# What a Cyclase Family Protein Asks of a Minibinder

The target is a cyclase family protein from the Terrabacteria group.

Target sequence: MVFQMKKVVDLSLPLNNQTPIYPGDPEPNISVATTIDKEGYNLHYVHIGSQTGSHVDAPYHFSNLGQKIDESDLSLFIGIGVVIPVLDKGEQEEITLADVESYLEQLEPGKIVLFHTGWSQYANKEKYFRHPYVSIEVIDEMIRRGIRTFCIDCINIDITGGASFPAHDAIAEVNGIIAENLTNFAAINFTDPLICAFPLRIVGCDGSPVRAVAVEMFH

Starting binder, 86 residues: SRSGNPEVRTVEDGGKRYLVIRDGDDYFIVLVRPYERRDGDSDEDLVDKAIDRFIRNYDQYTVVPREKAEEAIRENPKSKLRRVRD

Every verdict on binding here rests on a computed estimate of the interface, and the structures are modelled too; nothing has been measured.

## Strands 2 and 3 and the end of helix 1

I'd welcome your opinion on whether V30G + Q60M, one change on the binder's strand 3 and one on its helix 1, pushes the predicted affinity up or down. Neither direction, it seems, so the starting design stays the working design. V30 barely meets the target's E173, and G30 does no more. Q60 rests on the target's I143; M60 reaches I143 and R144, and its backbone hydrogen-bonds to R148. Meanwhile the binder's T62 loses its hydrogen bond to N175. Perhaps these small gains and losses offset each other.

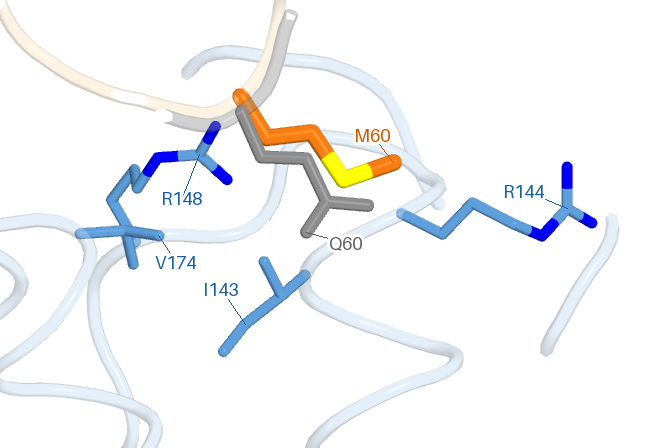
Q60M near the target's I143, R144, R148 and V174, with the old side chain in gray, the new one in orange and the target's residues in blue. The close-ups each come from a single predicted structure, whose polar contacts are dashed; some don't hold up in repeat predictions, and the text doesn't count them.

Can you please tell me, is the K16E mutant, changed on strand 2, predicted to be better, worse, or the same as the working design for binding the target? Far worse, and the change is dropped. K16 hydrogen-bonds to the backbone of the target's F62 and forms a salt bridge with D169. With E16, the model no longer places the binder with confidence. The likely reason is charge: glutamate is negative, like D169, so an attraction would become a repulsion.

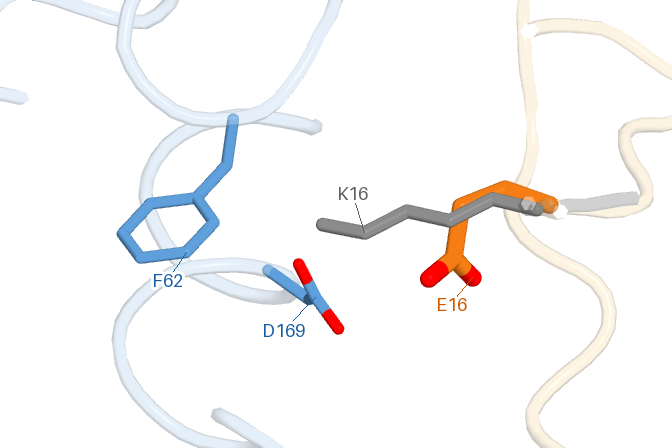
K16E beside the target's F62 and D169.

## The loop after strand 3

Suppose Y35F were present, in the loop that follows strand 3. Would this binder become a poorer binder of the target, by prediction? No, a better one, and F35 joins the working design. Y35 lies against the target's P166; F35 touches both P166 and I136. The two side chains differ only by a hydroxyl, so losing that polar group probably suits these nonpolar neighbors.

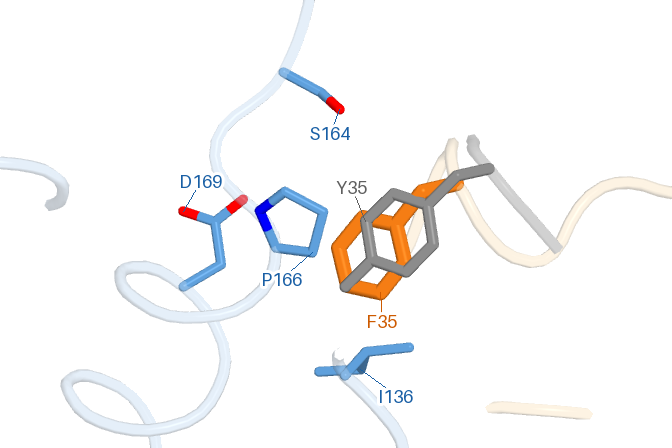
Y35F among the target's I136, S164, P166 and D169.

I'd welcome your opinion on whether D13L + Y18F + V30P + R53Y pushes the predicted affinity up or down; the changes fall on strands 1, 2 and 3 and helix 1. Down, and by a lot, so none is kept. In the working design D13 hydrogen-bonds to the target's N64, Y18 hydrogen-bonds to S63 and rests on L65, V30 grazes E173, and R53 forms a salt bridge with E173. The mutant has no reliable modelled placement, so its new contacts can't be read. Proline can't donate a backbone hydrogen bond and often disrupts strands, which may matter here, but with four changes at once the blame can't be assigned.

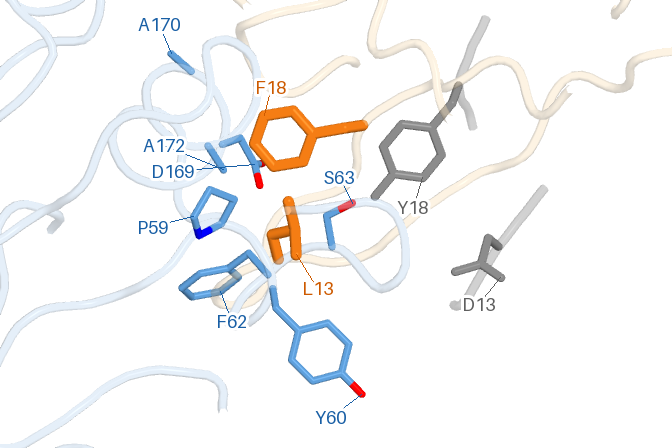
Y18F and D13L, laid onto the earlier design's pose, near the target's F62, S63 and D169.

Can you please tell me, is the R33L mutant, changed in the same loop as F35, predicted to be better, worse, or the same as the working design? Far worse, and R33 stays. It forms salt bridges with two acidic target residues, D140 and E173. Leucine carries no charge to answer them, which probably explains why the model loses its confident placement.

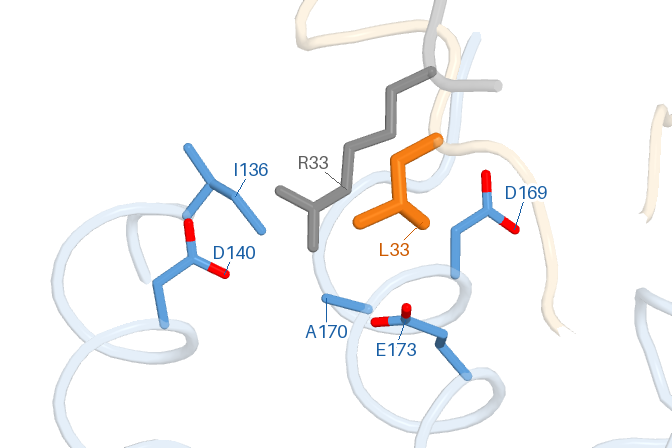
R33L facing the target's D140, D169 and E173.

## Around L65 and N175

Suppose D13A + K49A + Y61F + V64Y were present, spread over strand 1, helix 1 and the loop after that helix. Would this become a poorer binder, by prediction? No, a better one, and all four changes are carried forward. D13 gives up its hydrogen bond to the target's N64, while A13 rests on L65. K49 has no steady target contact before or after. Position 61 lies against E173 either way. V64 has no steady contact, whereas Y64 rests on L65 and hydrogen-bonds to its backbone. K68 loses its own contact with L65. The new tyrosine contacts may well help, but the changes came together, so the credit is shared.

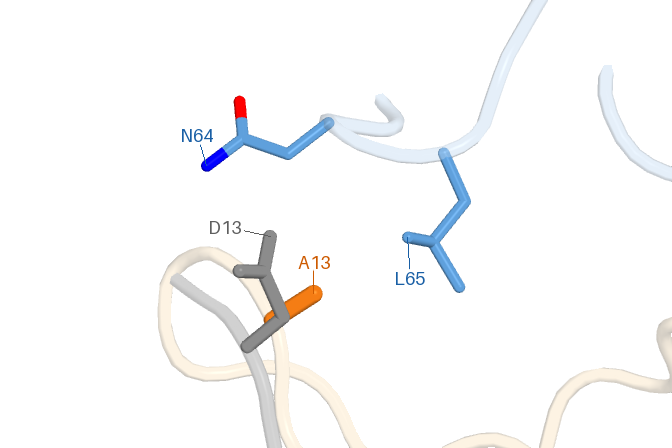
D13A beside the target's N64 and L65.

I'd welcome your opinion on whether Y18F, on strand 2, pushes the predicted affinity up or down. Neither direction, it seems, and Y18 stays. F18 loses the hydrogen bond to the target's S63 but still rests on L65. With only the hydroxyl gone, the ring's contact appears to matter more than that hydrogen bond.

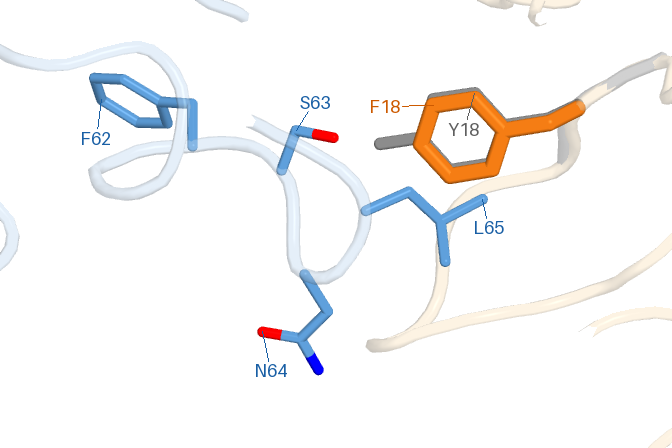
Y18F near the target's F62, S63, N64 and L65.

Can you please tell me, is the V11I + T62V mutant, changed on strand 1 and in the loop after helix 1, predicted to be better, worse, or the same as the working design? Better, and both changes are kept. Position 11 only grazes the target's L65, before and after. T62 hydrogen-bonds to N175; V62 merely brushes N175 and V174. The contacts don't explain the gain, since the clearest difference is a lost hydrogen bond. They do suggest that this bond is not essential.

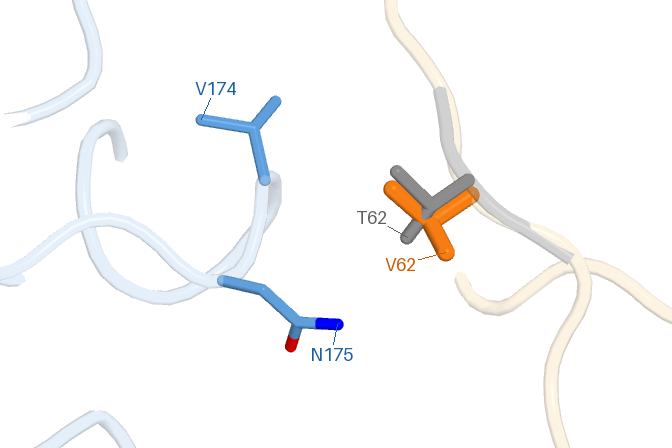
T62V beside the target's V174 and N175.

## The aromatic loop, strand 3 and the helices

Suppose F35Y + R53K + N57H + K68L were present. Would this become a poorer binder of the target, by prediction? Yes, a far poorer one, so the working design is unchanged. F35 touches the target's I136, P166 and D169, while Y35 keeps only P166. K53 preserves the salt bridge that R53 makes with E173, and H57 rests on R144, which N57 barely reaches. K68 forms a salt bridge with E71, and uncharged L68 cannot. The losses at 35 and 68 are the likelier causes, though they can't be separated.

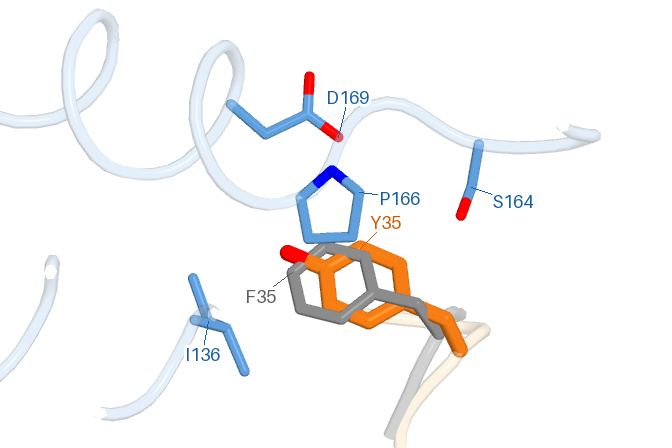
F35Y among the target's I136, S164, P166 and D169.

I'd welcome your opinion on whether V30A + Y64L pushes the predicted affinity up or down. Down, by a wide margin, and neither change is kept. A30 grazes the target's E173 just as V30 does. Y64 rests on L65 and hydrogen-bonds to its backbone, while L64 barely meets it. Leucine has neither the ring nor the hydroxyl, so position 64 is the likelier weak point, though the pair was never split.

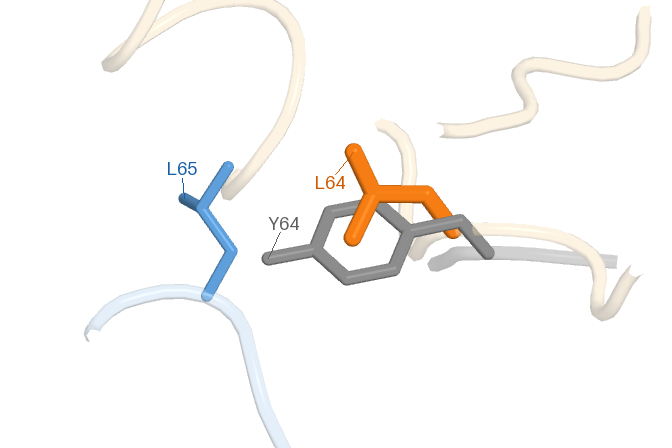
Y64L beside the target's L65.

Can you please tell me, is the L31R + D39R + E44D + F61R mutant predicted to be better, worse, or the same as the working design? Far worse, and it is set aside. L31, on strand 3, rests on the target's D169 while its backbone hydrogen-bonds to E173; F61 also lies against E173. D39 and E44 have no steady target contact. The mutant lacks a confident modelled placement. Arginine might be expected to suit those acids, so charge alone doesn't explain the result, and no single change can be blamed.

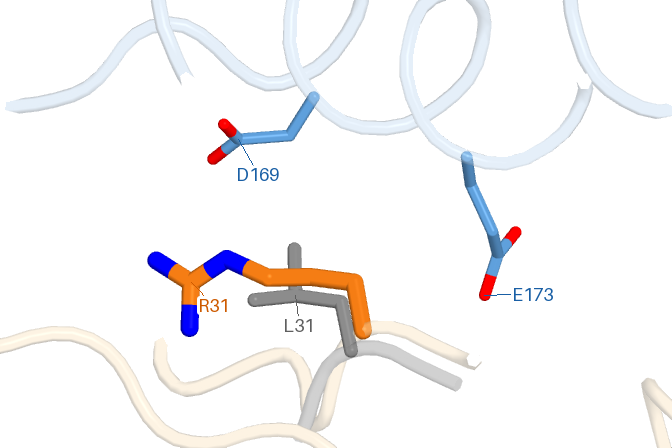
L31R near the target's D169 and E173.

Suppose F35S + R53Y + F61Y + Y64Q were present. Would this become a poorer binder, by prediction? Yes, much poorer, and nothing is carried forward. At stake are F35's contacts with the target's I136, P166 and D169, R53's salt bridge with E173, F61's contact with E173, and Y64's grip on L65. The model can't settle on a placement for the mutant. Small, polar serine offers little to I136 and P166, which may contribute, but four changes are tangled together.

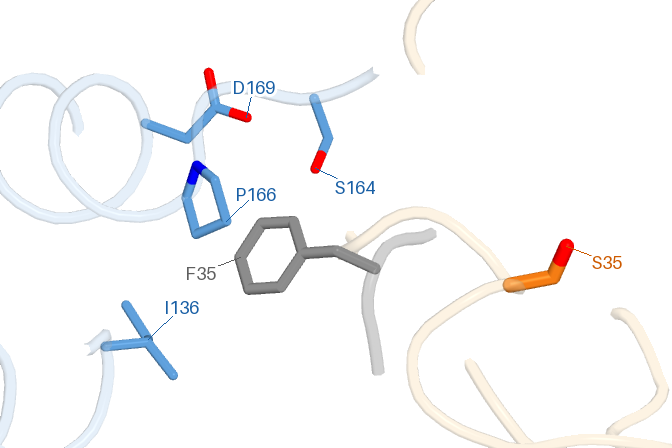
F35S, laid onto the earlier design's pose, among the target's I136, S164, P166 and D169.

I'd welcome your opinion on whether F35L, alone, pushes the predicted affinity up or down. Down, and far down, so F35 stays. L35 still rests on the target's P166 but loses I136 and D169. Leucine is nonpolar too, so greasiness alone seems insufficient; the broad aromatic ring is probably what this spot rewards. The binder's E36 also moves away from the like-charged D140, which should help if anything.

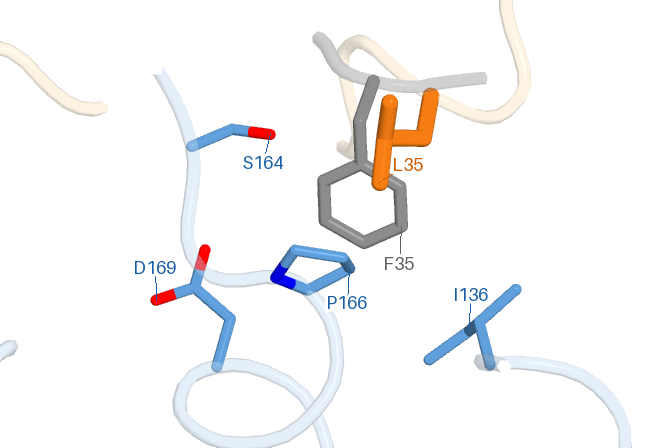
F35L among the target's I136, S164, P166 and D169.

## The end of helix 1 and the loop beyond

Can you please tell me, is the Q60Y + F61S mutant predicted to be better, worse, or the same as the working design? Far worse, and both changes are dropped. Y60 trades the target's I143 for R144 and keeps the backbone hydrogen bond to R148. F61 lies against E173, but S61 has no steady contact, and R53 loses its salt bridge with E173. New contacts from R33 to I136 and from V62 to V174 don't make up for this. Serine's small size may be the problem, though Q60Y can't be cleared.

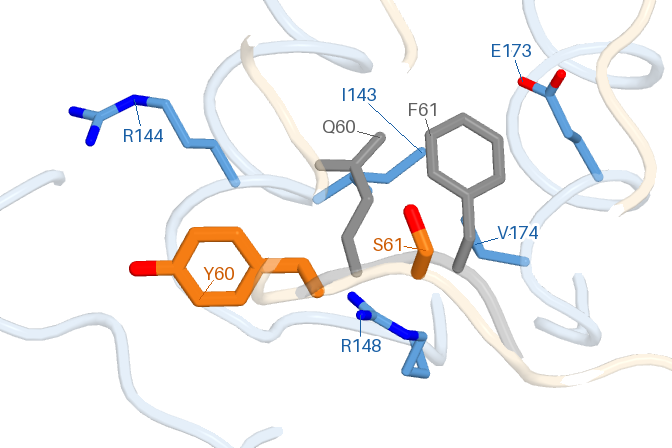
Q60Y and F61S near the target's I143, R144, R148 and E173.

Suppose Y18T + V62Y were present. Would this become a poorer binder of the target, by prediction? Yes, a far poorer one, and the working design stands. T18 barely meets the target's L65, where Y18 rests firmly. Y62 gains a contact with N175, and R33 gains one with I136. Since Y18F keeps the ring and costs nothing noticeable, loss of the ring is a plausible cause here, with V62Y a possible accomplice.

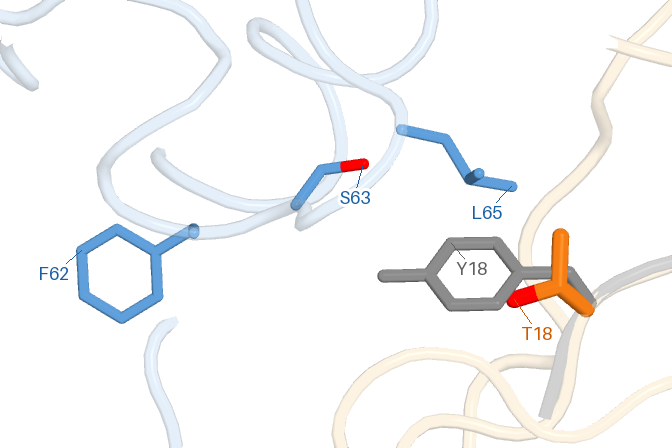
Y18T near the target's F62, S63 and L65.

I'd welcome your opinion on whether F61Y + Y64V pushes the predicted affinity up or down. Down, again by a lot, and neither change is kept. Y61 still lies against the target's E173. V64, however, has no steady contact where Y64 held L65, and K68 loses its salt bridge with E71. Small V64 is the likelier cause, but the two changes were not tested apart.

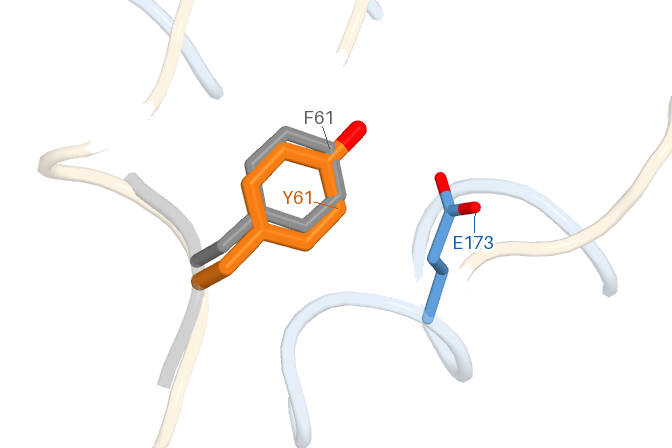
F61Y beside the target's E173.

## The design that stands

The best design is the start plus Y35F, D13A + K49A + Y61F + V64Y, and V11I + T62V. It is predicted to bind far better than the start, with a confidently modelled interface.

Final binder sequence: SRSGNPEVRTIEAGGKRYLVIRDGDDYFIVLVRPFERRDGDSDEDLVDAAIDRFIRNYDQFVVYPREKAEEAIRENPKSKLRRVRD

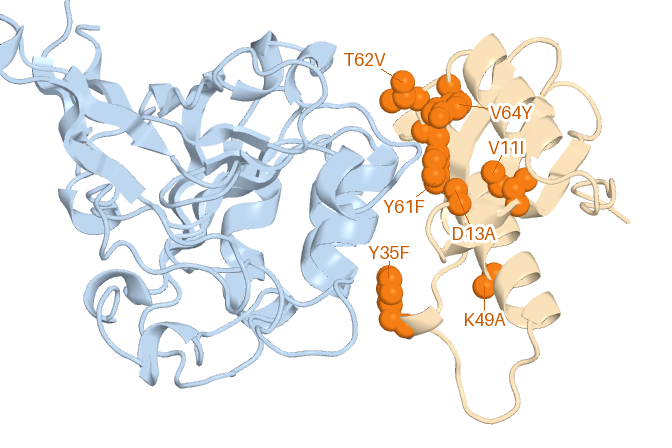
The whole final complex, with the target in pale blue, the binder in pale orange and the side chains that differ from the start as orange spheres.

## What this target wants from a binder

The predictions favor positive charge facing the target's acids. K16 beside D169 and R33 beside D140 have the clearest support, because single changes there, to glutamate and to leucine, were predicted to be ruinous. R53 beside E173 and K68 beside E71 fit the same pattern, but were only changed in company.

Position 35 favors phenylalanine, set against I136 and P166. Tyrosine is predicted to be weaker, and leucine far weaker. At position 18 an aromatic ring against L65 seems to be enough, with or without its hydroxyl; threonine looks risky. Position 64 appears to favor tyrosine on L65, since every mutant that replaced it fared far worse, though always alongside other changes. Position 61 seems to want a side chain large enough to reach E173, with serine and arginine doubtful for the same reason.

Some contacts look less valuable than they seem: the hydrogen bonds from D13 to N64 and from T62 to N175 both disappear on the way to better predictions. The things to avoid are an acid facing D169, the loss of charge at R33, and a trimmed or non-aromatic side chain at position 35.